User: The target is a cupin domain-containing protein from Kribbella.

Target sequence: MTNEPIDLRAVLATFDDLWNPRIAARINDYDIRVTHVKGSYIWHVHDSTDELFLTLDGDFNIAVRDPDERVISLPAGSLFVVPKGIYHRPFSDGGAQILVMDPANTPTTGDTHDPLPDHIQTHTGIEL

Starting antibody Fv, with heavy (HC) and light (LC) chains each numbered sequentially: VH: QVQLLQSGAELVRPGASVTLSCKASGYNFGTFFMHWVKQTPVRGLDWIGAFLPDNSNIASNQKVKGRAILTADKSSSTAYMELRSLTSEDSAVYYCTRLTLFDNENVWGTGTTVTVSS VL: DVLMTQTPLSLPVSLGGQASISCRSSQSLLDSNGDTYLEWYLQKPGQSPKLLIYKVSNRASGVPDRFSGSGSGTDFTLKISRVETEDLGVYYCFQRSYRHKTFGGGTKLEIK

In silico complex, binder last:
């Protein structure tokens, strides 16, 4: 069995929906998820897990409350780890492609979140 | 409209404890830090700390660690600060405030005067 | 802790005149994202503090354009043109670029 590199651009090219990450790879008990994003996600929190964001392409930002509200700007090639227990809201006015790393089975909407708008559904990442 | 209504004035003796309350309305209380600020004529405004009701996250001034205990009751949308082992240096007006960048205005409570006298 | 030093402590001005208040921080308030969370508050007698300026130079809602903030790094200034009686009170600078928040010592604006 050969273990081939995963082309994340090719994975992202197989789907067009927003805020619906696909599980591109697994490492230990973590998922490596990729997704298209545009506009604002919801304010949410993971009480027991950190969450890594990496911008693959485009304009990506994370609003956080810790304890003040501020924006973390993540230009392409940048990463940021949101510590557990920190409310955050990912957003991209112009659109972006991002990588997110969470423990497997981590809900996309966190443990606590704002009311879900129609276009956002909770899941634990989509298998390829 | 966001409002922060603080409890009334307190007259307490040295060595005692006091608990100040801050009742919030008009926003999702659980998802914002509530901040506390002390004010005296000599030192002016002095940040004490902040508490996040949903998961009990706390940020605090190291000078008051262990003496100022921040808590909240989500069911009543009320934040609390307990001040322990009071001295005359704790005589002040204490404010609660919700500090935010992105939506509504920063909102300050009405203030609670604490007088510590023998 | 970031020390915030305001000058002057007391600032007498004439009505219609101009006021300038300085705030200096002991450490740069520029964060890794290029943001500077420096605010100015006015506290009128018997009232709670009220936000005037956020992120150095942005006026809060309802704040007249005679208030302006400027500065960068460690040095910041609040200017008030055409001072009016409702501008009287104590002005505070406030930094929230760091987790431990700190206020300046205050500047009392008063009429000559």
């Amino acid at each position: 069995m050969t273990n081939e590199p995963i082309d994340l651009r090719a994975v992202l090219a197989t789907f067009d929906d927003l805020w619906n990450p696909r599980i591109a790879a697994r490492i230990n008990d973590y998922d490596i998820r990729v997704t298209h994003v545009k506009g604002s996600y919801i304010w949410h929190v993971h009480d027991s897990t950190d969450e890594l964001f990496l911008t693959l392409d485009g304009d990506f930002n994370i609003a956080v409350r810790d304890p003040d509200e501020r924006v973390i700007s993540l230009p392409a090639g940048s990463l940021f780890v949101v510590p557990k227990g920190i409310y955050h809201r990912p957003f991209s006015d112009g659109g972006a492609q991002i990588l997110v790393m969470d423990p497997a089975n981590t809900p996309t909407t966190g443990d606590t979140h704002d009311p879900l708008p129609d276009h956002i559904q909770t899941h634990t990442g989509i298998e390829l | 409209q966001v409002q922060l209504l603080q409890s009334g004035a307190e007259l307490v003796r040295p060595g005692a404890s006091v608990t100040l309350s801050c009742k919030a309305s008009g926003y999702n209380f659980g998802t914002f830090f509530m901040h506390w600020v002390k004010q005296t004529p000599v030192r002016g405004l002095d940040w004490i700390g902040a508490f996040l009701p949903d998961n009990s996250n706390i940020a605090s001034n190291q000078k008051v660690k262990g003496r100022a205990i921040l808590t909240a009751d989500k069911s009543s949308s009320t934040a609390y600060m307990e001040l322990r082992s009071l001295t005359s240096e704790d005589s002040a007006v204490y404010y609660c405030t919700r500090l935010t960048l992105f939506d509504n205005e920063n909102v300050w409570g009405t203030g609670t005067t604490v007088t510590v006298s023998s | 802790d970031v020390l915030m030093t305001q000058t002057p402590l007391s600032l007498p001005v004439s009505l219609g005149g101009q006021a300038s208040i300085s705030c200096r921080s002991s450490q740069s308030l520029l964060d890794s994202n290029g943001d500077t969370y420096l605010e100015w508050y006015l506290q009128k007698p018997g009232q709670s503090p009220k936000l005037l300026i956020y992120k150095v130079s942005n006026r809060a809602s309802g704040v007249p354009d005679r208030f302006s903030g400027s500065g960068s790094g460690t040095d910041f200034t609040l200017k008030i043109s055409r001072v009016e009686t409702e501008d009287l009170g104590v002005y505070y600078c406030f930094q929230r670029s760091y987790r431990h928040k700190t206020f300046g010592g205050g500047t009392k604006l008063e009429i000559k």

Advisor: All structures and binding outcomes here are computed predictions, with nothing measured in an assay.

User: In the first trial, does HC N28→D + HC F102→I + LC Y37→T reduce the predicted hold on the target?

Advisor: Yes, the predicted hold is greatly reduced, so the starting design remains the incumbent. There, HC F102 rests against target A63, E69 and V71, LC Y37 lies against target R70, and HC N28 only grazes target D114. The variant has no reliable pose, but losing two aromatic rings plausibly costs much of that packing.

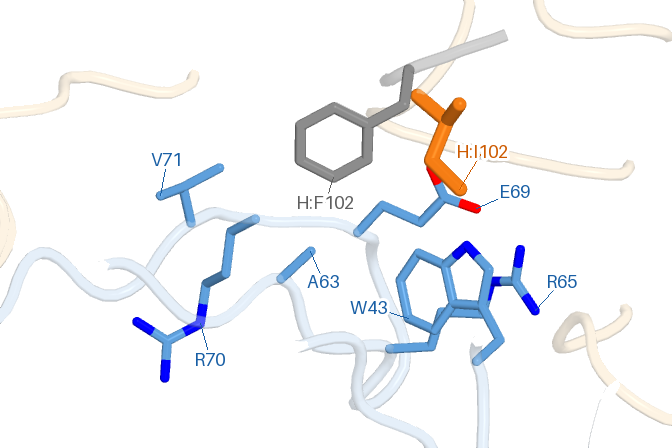
HC F102→I is overlaid on the earlier pose near target A63, E69 and V71, with the old side chain gray, the new one orange and target residues blue. Each close-up shows one of several predicted models, with close polar atoms joined by dashes; the description keeps to bonds found in a majority of the models.

User: Is HC N28→D + HC F33→L + LC D31→E deleterious?

Advisor: Yes, it is predicted to be severely deleterious, and the incumbent stays. HC F33 sits against target P67, while the other two positions make only glancing contact. Aromatic rings pair well with proline, so leucine may be a poor replacement, though the variant cannot be placed with confidence.

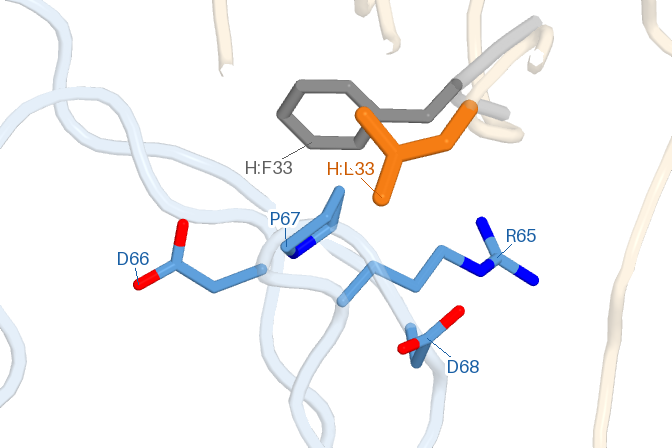
HC F33→L is overlaid on the earlier pose near target P67 and D68.

User: Should I expect HC T31→A + HC D54→H + LC D35→N to leave binding intact, or change it?

Advisor: Expect a change for the better; this becomes the incumbent. HC H54 trades the aspartate's hydrogen bond to target Y87 for one to target D47, while still leaning on the tyrosine. Removing a negative charge near that acid may help. HC A31 keeps the threonine's backbone bond to target R65 and contact with target Y87, and LC N35 remains peripheral.

The pose also shifts: HC F33 moves from target P67 to D68, HC L52 leaves target Y87, and HC N55 loses its bond to target G85.

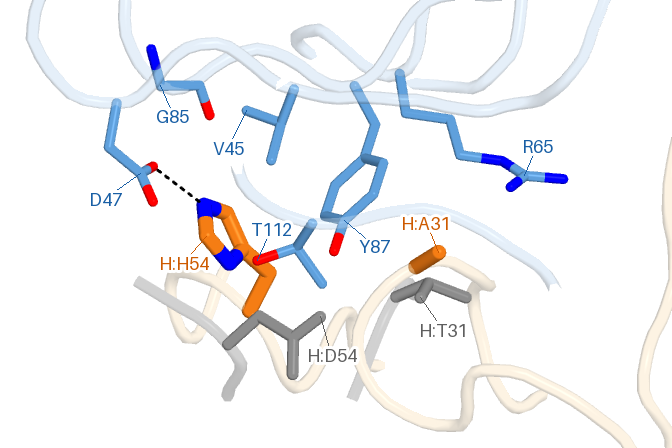
HC D54→H and HC T31→A are shown with target D47, R65 and Y87.

User: With HC G30→H + HC H54→I + HC F102→R, would the modelled hold be firmer?

Advisor: No, the modelled hold is far weaker, and the set is dropped. In the incumbent, HC F102 nestles among target W43, A63, R89 and F91, where arginine could bring charge repulsion. Isoleucine cannot reproduce the HC H54 bond to target D47, and HC G30 only brushes target Y87. No dependable pose emerges to check these explanations.

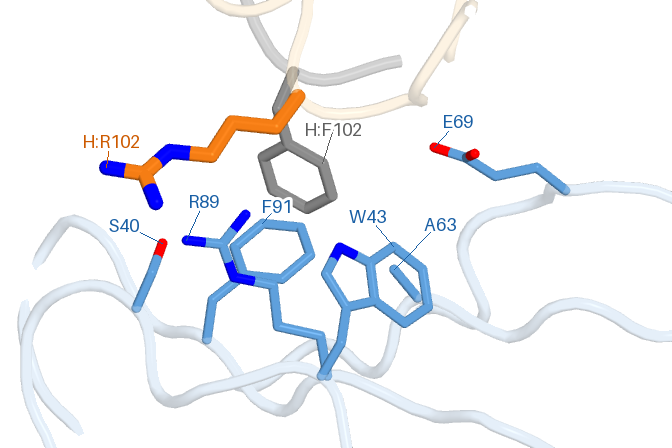
HC F102→R is overlaid on the earlier pose among target W43, A63, R89 and F91.

User: Is binding gained or reduced with HC A31→E + HC F33→N + HC L101→E?

Advisor: Predicted binding is sharply reduced, so the incumbent stands. HC A31 contacts target R65 and Y87, HC F33 meets target R65 and D68, and HC L101 lies along target E69 and R70. The new contacts are uncertain, but adding two acids while removing hydrophobic surface probably suits this acidic stretch badly.

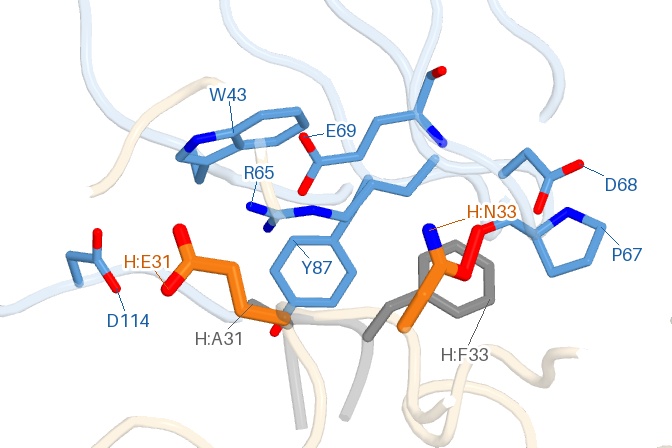
HC F33→N and HC A31→E are shown with target R65, D68 and Y87.

User: Does HC N28→Y + HC A31→I + HC F32→D reduce predicted affinity?

Advisor: Yes, predicted affinity falls steeply, and nothing carries forward. In the incumbent, HC N28 hydrogen-bonds to target Y87, HC A31 sits against that ring, and HC F32 contacts target W43 and R65. Crowding near the tyrosine or losing the phenylalanine could explain why no convincing pose appears.

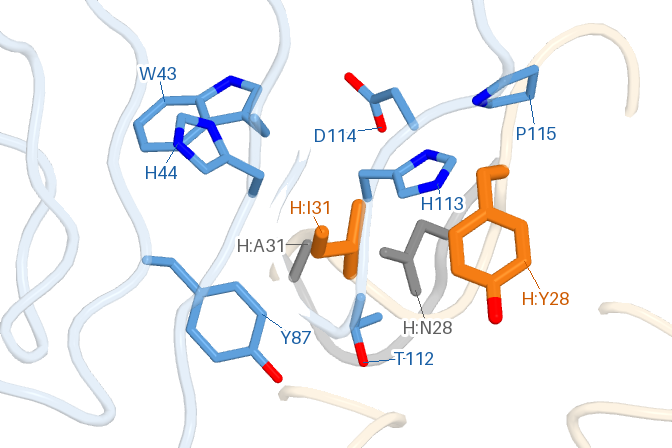
HC A31→I and HC N28→Y are shown with target W43, Y87 and D114.

User: Is HC L99→G + LC Y37→N + LC R99→K deleterious?

Advisor: Yes, strongly so in the prediction, leaving the incumbent in place. All three residues make only slight contact: HC L99 with target E69, LC Y37 with target V71, and LC R99 with target P67 and D68. These contacts do not explain the loss, and the variant's pose is unresolved.

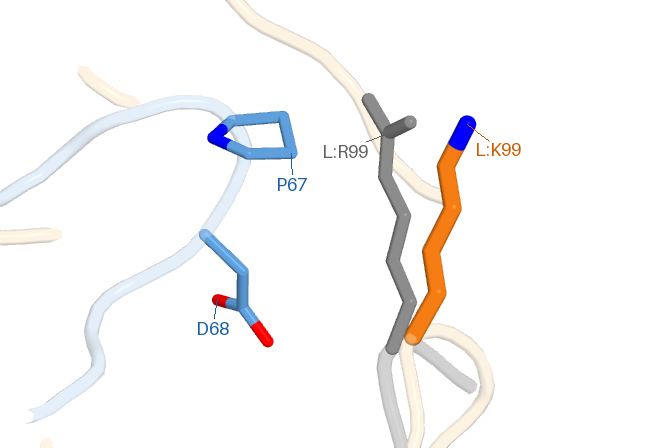
LC R99→K is overlaid on the earlier pose beside target P67 and D68.

User: Should I expect HC G30→A + HC H54→I + HC F102→I to change binding?

Advisor: Expect a large change for the worse, so the incumbent stays. There is no trustworthy pose, but isoleucine cannot supply the HC H54 hydrogen bond to target D47. Though hydrophobic, it may also fit poorly where the flat HC F102 ring meets target W43 and F91. The effect of HC G30→A, beside target Y87, cannot be separated out.

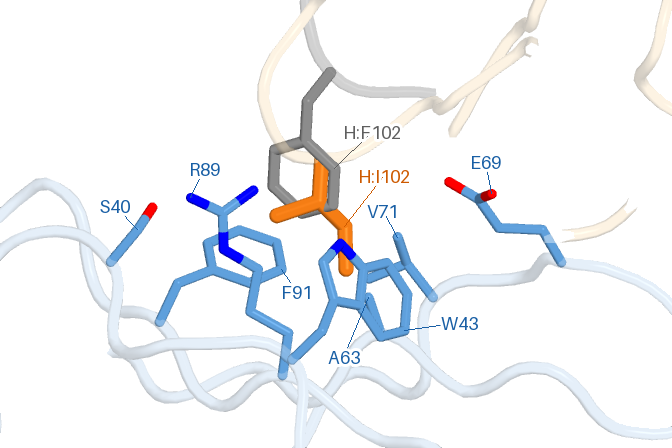
HC F102→I is overlaid on the earlier pose among target W43, A63 and F91.

User: Would HC F32→G + HC T100→R + LC Y37→N give a firmer computed hold?

Advisor: No, the computed hold is much looser, and the set is discarded. Glycine removes the HC F32 ring from target W43 and R65. HC T100 only skims target R65 and E69, where arginine may be too bulky, and LC Y37 grazes target V71. Without a settled pose, the cause remains uncertain.

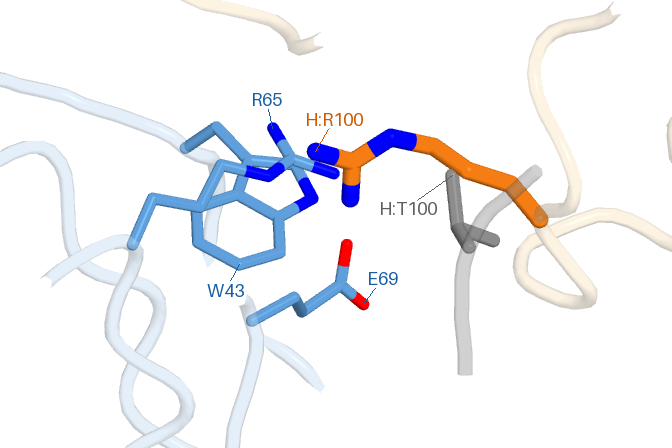
HC T100→R is overlaid on the earlier pose near target W43, R65 and E69.

User: Is binding gained or reduced with HC L52→D + HC T100→V + HC F102→A?

Advisor: It is heavily reduced in the prediction, and the incumbent remains. HC L52 rests on target R65, HC T100 makes little contact, and HC F102 occupies the patch around target W43. Alanine would leave that patch largely uncovered, and aspartate may be costly to bury, although the new geometry is unknown.

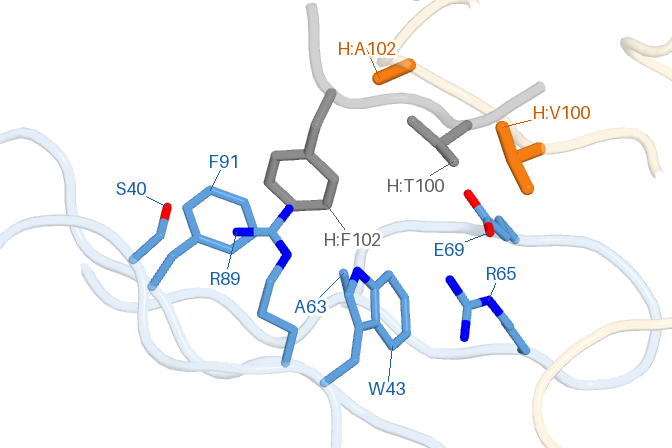
HC F102→A and HC T100→V are shown with target W43, R65, E69 and F91.

User: Does HC F32→Y + HC L101→F + LC Y37→N reduce modelled affinity?

Advisor: Yes, modelled affinity drops greatly, so none is kept. Larger side chains might crowd HC F32's site at target W43 and R65, or HC L101's at target E69 and R70, but no reliable pose shows this. LC Y37→N recurs in losing sets, though never alone.

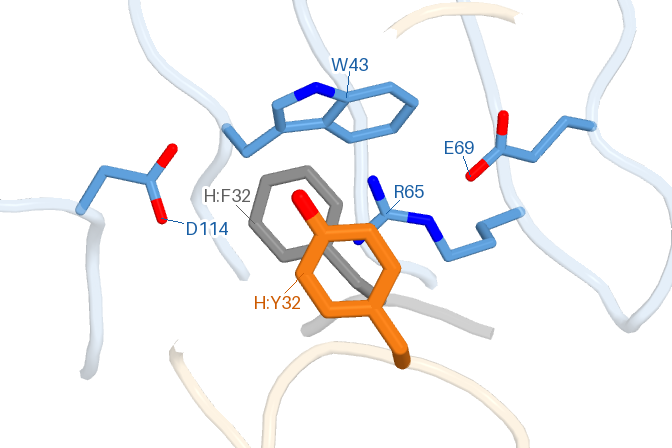
HC F32→Y is shown with target W43, R65 and E69.

User: Is HC F33→W + HC N57→K + LC N33→S deleterious?

Advisor: No, it is predicted to be highly advantageous and becomes the incumbent. Where phenylalanine met target R65 and D68, HC W33 spans target R65, D66 and P67 and hydrogen-bonds to that arginine's backbone. The indole's broader face and NH plausibly help, though no substitution is isolated. HC K57 exchanges a bond to the target P67 backbone for packing against target G85 and I86. LC S33 bonds to the backbone of target S73 instead of V71 and touches target I72.

As the pose shifts, HC H35 gains contact with target P67, HC L52 with target Y87 and HC H54 with target T112, while HC F102 leaves target F91.

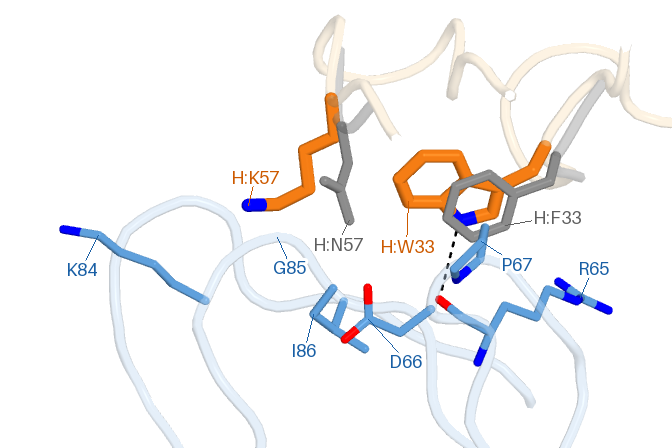
HC F33→W and HC N57→K are shown near target R65, P67, G85 and I86, with the old binder overlaid on the new pose.

User: Should I expect HC W33→Y + HC H35→N + LC Y37→Q to leave binding intact?

Advisor: No, expect it to become far worse; the incumbent stands. HC W33 and HC H35 both press on target P67, while LC Y37 now contacts target R70 and bonds to the target V71 backbone. Smaller replacements probably disrupt this fit, although their placement is uncertain.

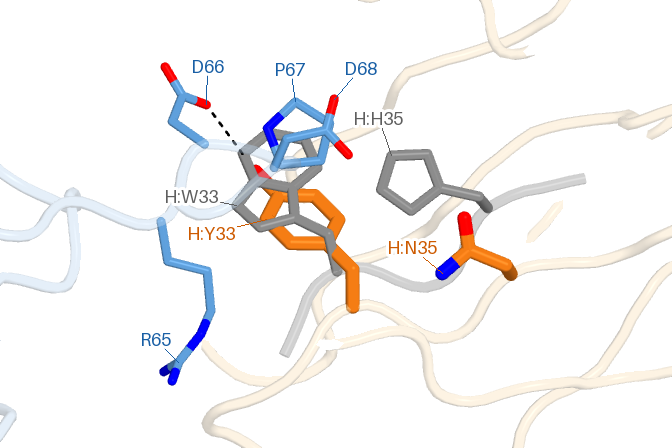
HC W33→Y and HC H35→N are shown with target R65, D66 and P67.

User: Would HC P53→A + HC T100→S + HC N104→G make the predicted hold firmer?

Advisor: Yes, the predicted hold is firmer, making this the incumbent. HC T100 simply lay against target E69; HC S100 touches and hydrogen-bonds to target D68 and pairs backbone to backbone with target E69. The smaller residue may allow a closer approach. The other two positions lack steady target contact before and after, but could alter loop shape. Elsewhere, LC N35 loses a bond to the target V71 backbone.

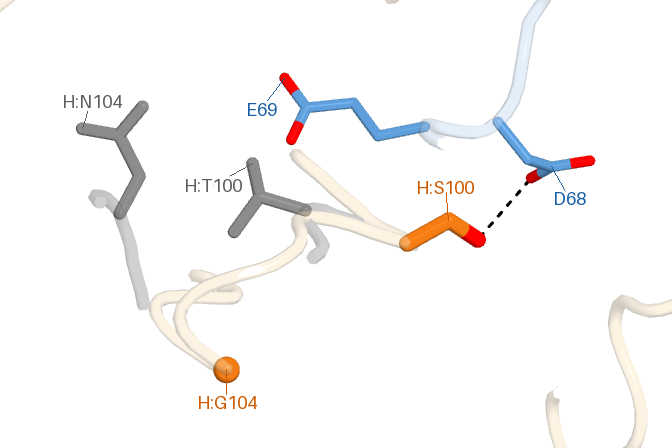
HC T100→S and HC N104→G are shown with target D68 and E69.

User: Which design is best overall, and what does this target want?

Advisor: The latest incumbent is predicted to bind far better than the start. It carries HC T31→A + HC F33→W + HC P53→A + HC D54→H + HC N57→K + HC T100→S + HC N104→G + LC N33→S + LC D35→N.

Final sequence: VH: QVQLLQSGAELVRPGASVTLSCKASGYNFGAFWMHWVKQTPVRGLDWIGAFLAHNSKIASNQKVKGRAILTADKSSSTAYMELRSLTSEDSAVYYCTRLSLFDGENVWGTGTTVTVSS VL: DVLMTQTPLSLPVSLGGQASISCRSSQSLLDSSGNTYLEWYLQKPGQSPKLLIYKVSNRASGVPDRFSGSGSGTDFTLKISRVETEDLGVYYCFQRSYRHKTFGGGTKLEIK

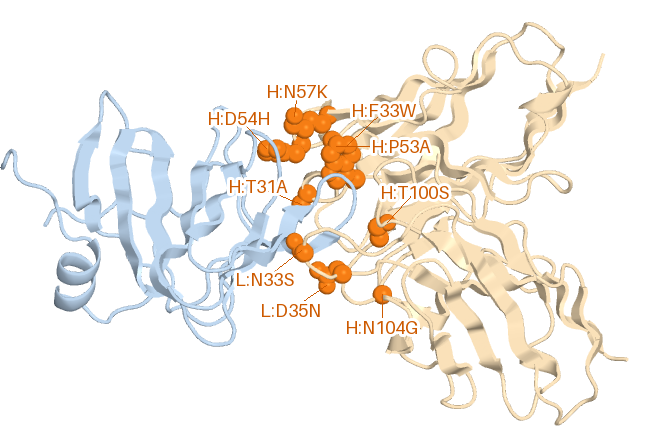
The final complex shows the target in pale blue, the binder in pale orange and side chains differing from the start as orange spheres.

The predictions favor aromatic packing and backbone hydrogen bonds along target R65 to S73. HC W33 and HC H35 cover target P67, HC F32 meets target R65, HC F102 reaches target W43, A63 and V71, and LC Y37 lies against target R70. Small hydroxyl residues suit HC 100 and LC 33. Basic LC R99 and LC K101 pair with target D66 and D68, while HC H54 engages target D47 and Y87, and HC K57 lies along target G85 and I86.

The predictions disfavor sets that strip or shrink those aromatic rings or add acids to the heavy-chain loops. Because every trial combines substitutions, each single-position preference remains an inference.